Minibinder variants against a Leptospira GNAT domain protein

The target is an acetyltransferase (GNAT) domain protein from Leptospira, and the sequence shown may be one domain of it.

Target sequence: MFSLRLAQDDDLTLLFQWANDPLVRQMSFHSEPISLDDHKNWFYSRLNAFETKIFILEENKIPIGQIRFDLDKTKSFYYIDYSIDEKYRGRGIGKKILILGIEFHKSFNDGRLFYRAFVKKNNQTSIKCFTNVGFTFCSEDSDCMMFELSKEVDWNQ

Starting minibinder, 75 residues: SKEQEEEEEVAEILFESFLPYADDYLKKRGVSDETIEELKEYLRKKYEEIKHDPEVVEKVFELFREALKIMAKLV

Modelled complex:
């Protein structure tokens, strides 16, 4: 049984470990390992912030991934970042966390804002994941592509 | 249909994920256990009415918005 929950104080170490997964670091804008002190400062500043929601996806109460929504400074859209625990990759969970996360997140806002994601151009797994759930290409820079979802997620891909 | 079954599964996950959130939110703000259980029972009754609806995901979303308005009045 899959379920989503908000991240809590006790998720500090879990999220630290997931953020420092070598593949996650390689696909991030800042590839350097994150220090525990930097992670603590970020985590506690964001955990209860209005602008950020961090959800933990669980299978049978076992944490298997995270999805984070950050409200843009213009308050016009949310940025999505997600990752799947290494042990659970290759099972189609990336599509599931996007669908469930977006729909669950809508209950915490007015449901009118767009969702966006920046994805490194070499991250084909995430690019396919976002496009499979209905995100479309918006723009790019030298390293990254931006995708946007302004319509409902695609349940029937 | 397969599409309906997938929507019903997603709606169930969303609904069952919302109830613990509501419980925690209200407990932290001093709402009694009795009042919290009454809200959860109400929400479950409403969910049972819509769980096989062709538009179940959208209707669960509407149910959550109603629930959030009730919760705001309780705190």

The site combines a helical face of the target, including Leu100, Glu103, Phe104, Lys106 and Phe108, with strand residues Phe2, Leu4 and Leu6 and nearby loops, one of which holds Trp155. The starting binder covers it mainly with helix 1, helped by helix 3.

All structures and effects here are computed predictions, unconfirmed by experiment. Each round is compared with the parent, meaning the best design so far.

1. P20E gives a predicted gain. Binder Pro20, in helix 1, has no steady contact with the target, whereas Glu20 forms a salt bridge with target Lys61. The charge pair is a likely reason, and removing a proline, which tends to disrupt helices, may also help. The edit is carried forward.

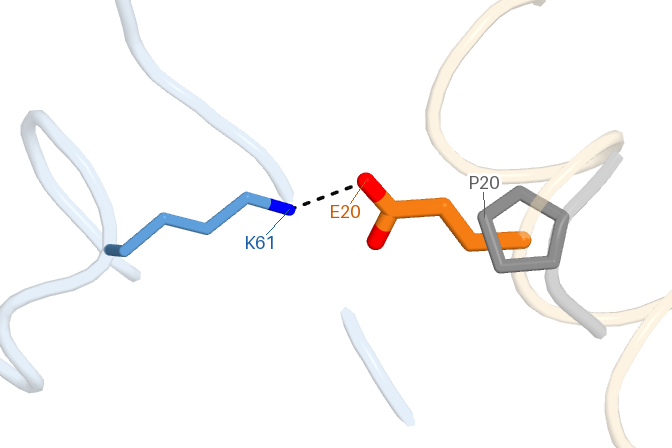
P20E beside target Lys61, with the old side chain in gray, the new one in orange and the target residue in blue. Only one of the repeated predictions is pictured each time, with dashes for its possible hydrogen bonds; only those that persist from model to model count as bonds in the text.

2. V10F is predicted to weaken binding greatly. In the parent, Val10 of helix 1 sits against target Leu100 and Trp155. With phenylalanine there, the binder cannot be placed with confidence. Both side chains are hydrophobic, so the likely problem is a ring too large for the space. Val10 stays.

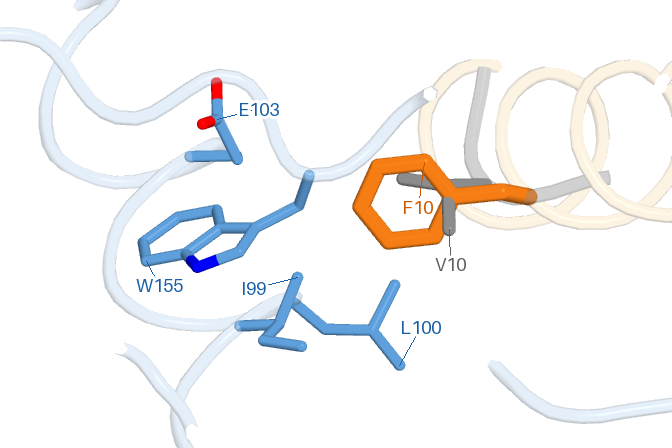
V10F among target Ile99, Leu100, Glu103 and Trp155.

3. I13F brings a large predicted loss. Binder Ile13, one turn further along helix 1, touches target Phe2 and Leu100, linking the strand and helical parts of the site. The variant has no reliable bound arrangement. A rigid aromatic ring may fit this junction less well than a branched aliphatic chain, and the parent is unchanged.

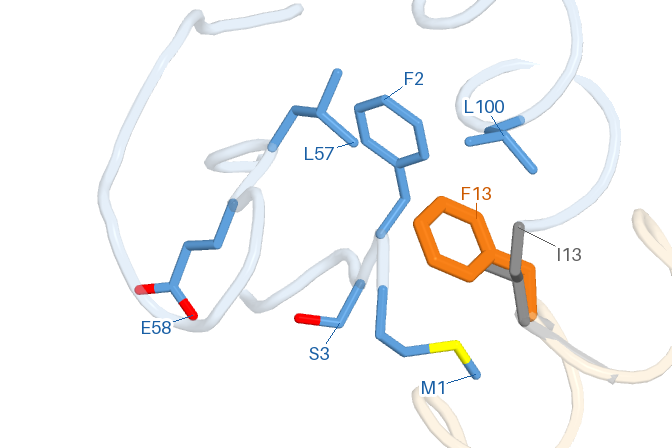
I13F laid onto the parent's pose, near target Phe2, Ser3, Leu57 and Leu100.

4. L14F + R65M is predicted to be severely damaging. Binder Leu14, in helix 1, lies against target Leu100, Glu103 and Phe104. Binder Arg65, in helix 3, hydrogen bonds to the backbone of target Asn109 and forms a salt bridge with target Asp110. The variant's placement is uncertain. Phenylalanine may crowd the helical face, and methionine cannot replace arginine's charge, but the two effects cannot be separated. Neither edit is kept.

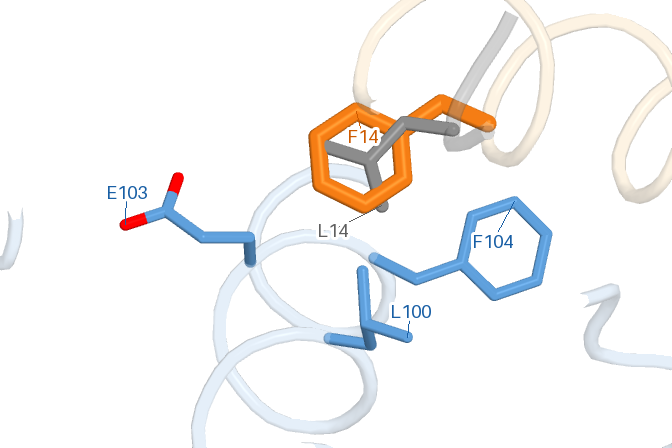
L14F facing target Leu100, Glu103 and Phe104.

5. E20Y + Y21F is expected to reduce affinity. Binder Tyr20 rests against target Arg5, giving up the salt bridge with target Lys61. Binder Phe21 keeps the contacts that tyrosine makes with target Leu6 and Phe108. Elsewhere, binder Glu7, Val10 and Phe64 lose touch with target Trp155, Leu100 and Ser107, respectively. The missing salt bridge is a plausible cause, although the lost hydroxyl at position 21 could matter too. The parent stands.

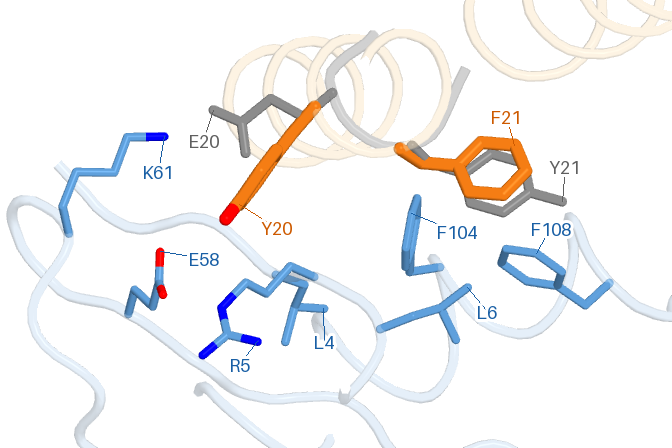
E20Y + Y21F with target Arg5, Leu6, Lys61 and Phe108.

6. E3L is predicted to be tolerated, with essentially no change. Near the start of helix 1, binder Glu3 touches and hydrogen bonds to target Asn156, while Leu3 only grazes target Trp155 and Asn156. That hydrogen bond appears to contribute little, perhaps because water competes for it at the edge of the interface. The parent keeps Glu3.

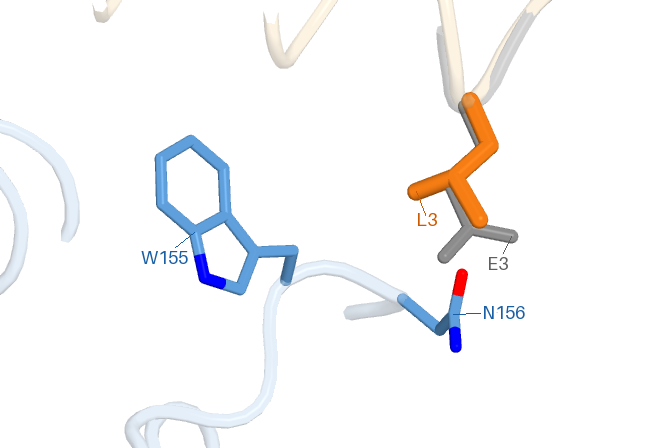
E3L next to target Trp155 and Asn156.

7. With Y21V, the predicted loss is large. The ring of binder Tyr21, in helix 1, lies against target Leu6 and Phe108, and the valine variant yields no dependable model of the complex. Valine is probably too short to cover this hydrophobic patch, and its branching close to the backbone is also less favorable in a helix. Tyr21 is retained.

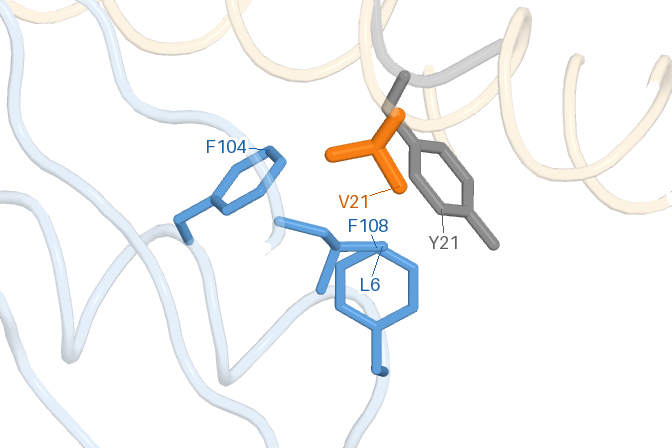
Y21V opposite target Leu6, Phe104 and Phe108.

8. E3K + S17R is expected to reduce affinity sharply. In the parent, Glu3 hydrogen bonds to target Asn156. Binder Ser17, midway along helix 1, hydrogen bonds to the backbone of target Leu4 and fits against Leu4 and Phe104. How the variant would sit is unresolved. Since position 3 tolerates leucine, suspicion falls on the long arginine in a space suited to serine, though the charge reversal at position 3 is not tested alone. Both edits are dropped.

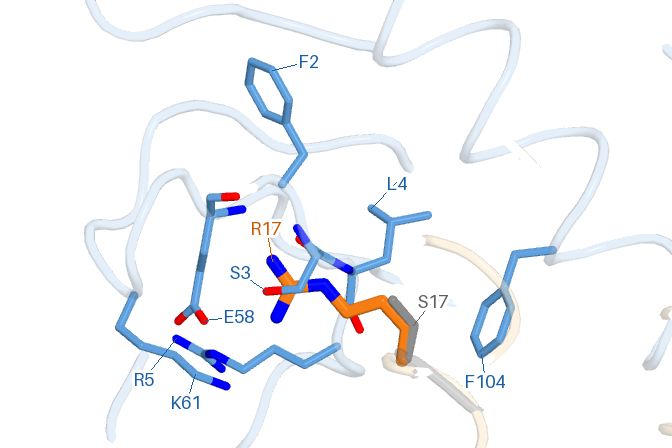
S17R laid onto the parent's pose, near target Ser3, Leu4, Arg5 and Phe104.

9. Y21I + D24Y is predicted to be highly damaging. The parent's Tyr21 covers target Leu6 and Phe108, while its Asp24 only brushes target Gln8. The variant is too uncertainly positioned to assign new contacts. Losing the ring at position 21 would fit the result for valine, but the bulky Tyr24 may share the blame. The parent remains as it is.

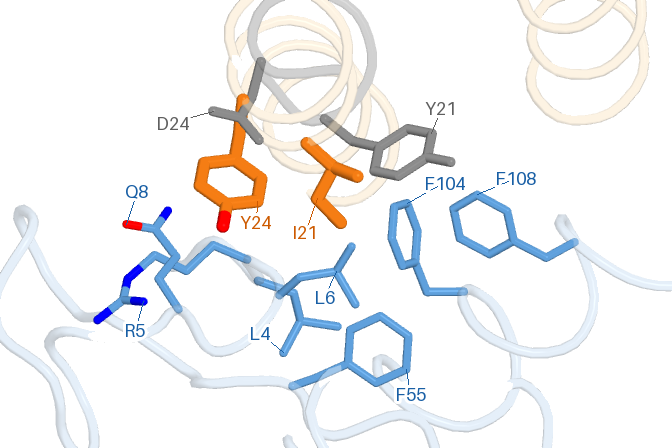
Y21I + D24Y with target Leu6, Gln8, Phe104 and Phe108.

10. D24L is predicted to weaken binding. Binder Leu24, in helix 1, makes fuller contact with target Gln8 than aspartate does, so the contacts alone do not explain the loss. One possibility is that the glutamine amide is better matched by a polar neighbor than by a hydrocarbon chain. Asp24 stays.

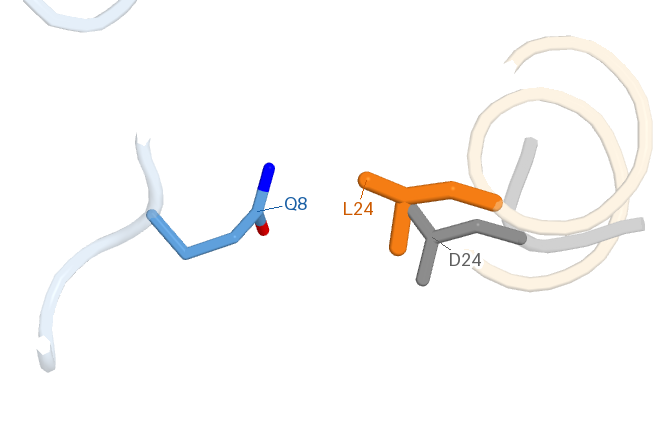
D24L beside target Gln8.

11. F61Q produces a large predicted gain. In helix 3, binder Phe61 leans on target Lys106. Its replacement, Gln61, hydrogen bonds to both the backbone and the side chain of target Glu103 and touches target Ser107. Elsewhere, binder Asp24 gains a hydrogen bond to target Gln8, and binder Leu68 meets target Phe108. This polar stretch of the target helix seems better served by an amide than by a phenyl ring. The variant, carrying P20E + F61Q, becomes the parent.

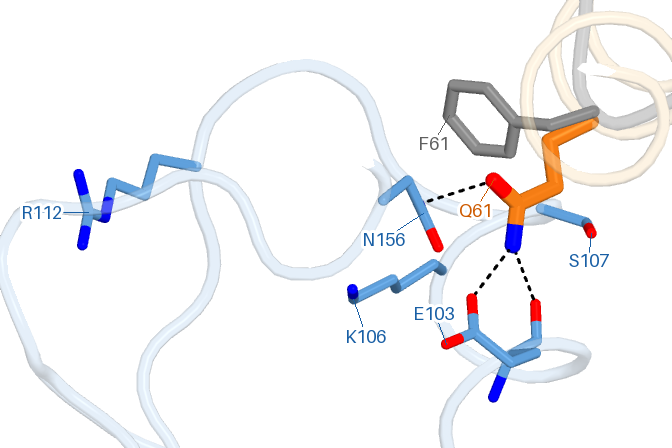
F61Q among target Glu103, Lys106 and Ser107.

12. For S17W + E20S, binding is predicted to weaken greatly. The edits remove the hydroxyl of binder Ser17, a residue that hydrogen bonds to the backbone of target Leu4, and the charge that pairs binder Glu20 with target Lys61. No trustworthy placement emerges. Tryptophan, like arginine, may be too large beside target Leu4 and Phe104, but neither is tested alone. The pair is discarded.

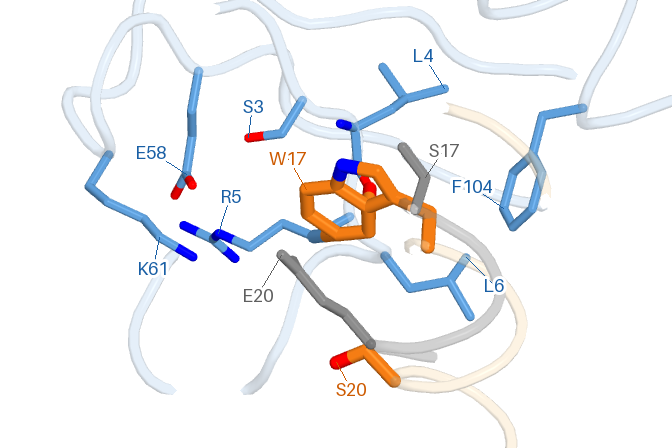
S17W + E20S with target Leu4, Lys61 and Phe104.

13. L14Y leads to a large predicted loss. Binder Leu14 contacts target Glu103 and Phe104, and with tyrosine the binding mode becomes uncertain. This single edit suggests that an aromatic ring fits poorly here, which could also account for the result of L14F + R65M. The edit is not kept.

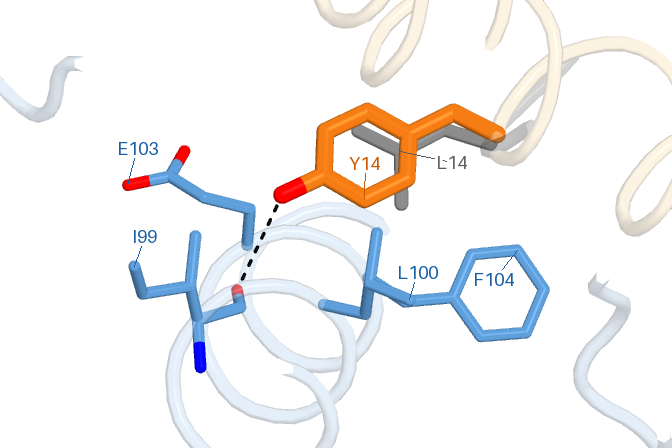
L14Y facing target Ile99, Leu100, Glu103 and Phe104.

14. L14I leaves predicted binding about the same. Binder Ile14 preserves the contacts with target Glu103 and Phe104. Binder Val10 also reaches target Glu103, and binder Gln61 reaches target Lys106, without a clear benefit. Position 14 appears to accept different branching as long as the side chain stays aliphatic and similar in size. The parent keeps Leu14.

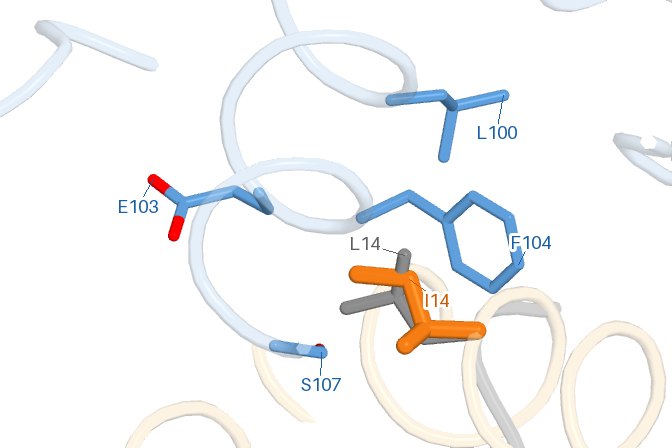
L14I with target Leu100, Glu103, Phe104 and Ser107.

15. E3I is predicted to be neutral. In the current parent, Glu3 has no persistent contact with the target, and Ile3 makes none either. Together with E3L, this suggests that the tip of helix 1 contributes little. The edit is not carried forward.

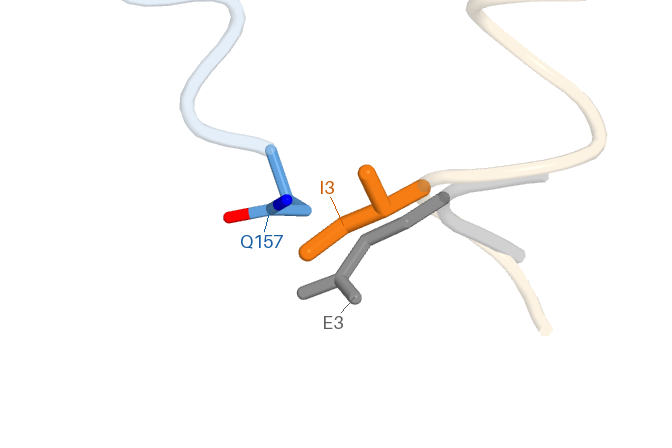
E3I shown with target Gln157.

16. E7K + F64H is expected to enhance affinity. In helix 1, binder Glu7 has no stable partner, whereas Lys7 lies against target Trp155. In helix 3, binder His64 keeps the contact that Phe64 makes with target Ser107 and adds a hydrogen bond to it. Lysine's long, positively charged chain can suit an indole ring, and histidine offers a polar partner for a hydroxyl, so either edit or both may contribute. Binder Glu3 and Phe18 also gain contacts with target Trp155 and Phe108, respectively. The gain comes even though binder Glu58 approaches the like-charged target Glu152 and binder Arg65 loses its hydrogen bond to the backbone of target Asn109. Both edits are kept.

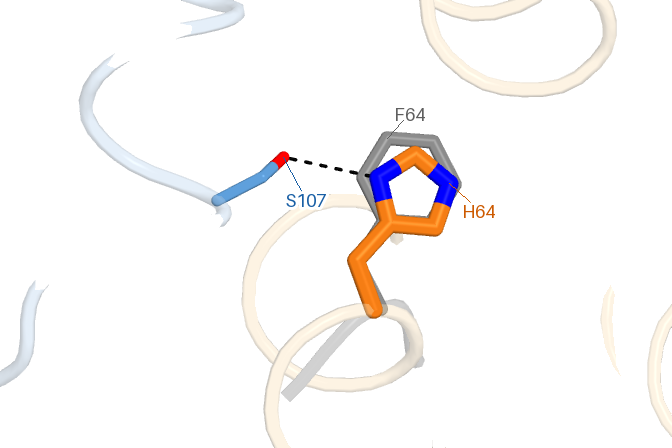
F64H beside target Ser107.

The best design of the series carries E7K + P20E + F61Q + F64H, a large predicted gain over the start, and its interface is modelled with confidence.

Final sequence: SKEQEEKEEVAEILFESFLEYADDYLKKRGVSDETIEELKEYLRKKYEEIKHDPEVVEKVQELHREALKIMAKLV

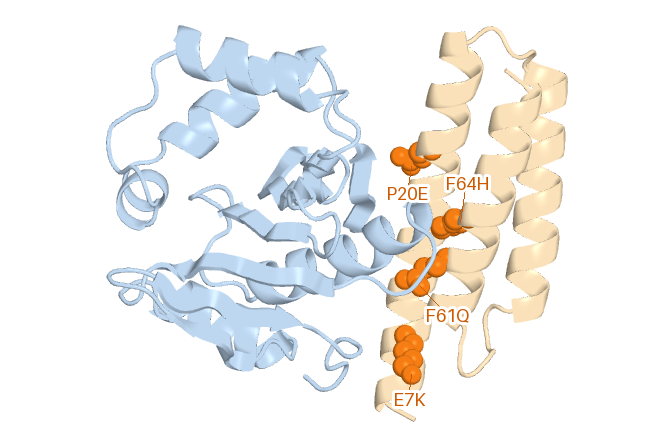
The whole final complex, with the target in pale blue, the binder in pale orange and the side chains that differ from the start as orange spheres.

The predictions favor a binder whose helix 1 presents a closely sized hydrophobic face. That means valine at position 10 against target Leu100 and Trp155, isoleucine at 13 against target Phe2 and Leu100, and leucine or isoleucine at 14 against target Glu103 and Phe104. Binder position 21 does best with tyrosine over target Leu6 and Phe108. A small serine at 17 appears to suit the backbone of target Leu4, although that evidence comes from paired edits.

Around this core, the predictions favor polar partners. The clearest are binder Gln61 for target Glu103 and binder Glu20 for target Lys61, along with binder Asp24 for target Gln8. Binder Lys7 and His64, facing target Trp155 and Ser107, are supported as a pair. Binder Arg65 pairs with target Asp110, but its separate value is untested, and binder position 3 tolerates aliphatic replacements. The changes to avoid in the binder are aromatic rings at 10, 13 and 14, short branched chains at 21, leucine at 24 and, probably, bulk at 17 or loss of the negative charge at 20.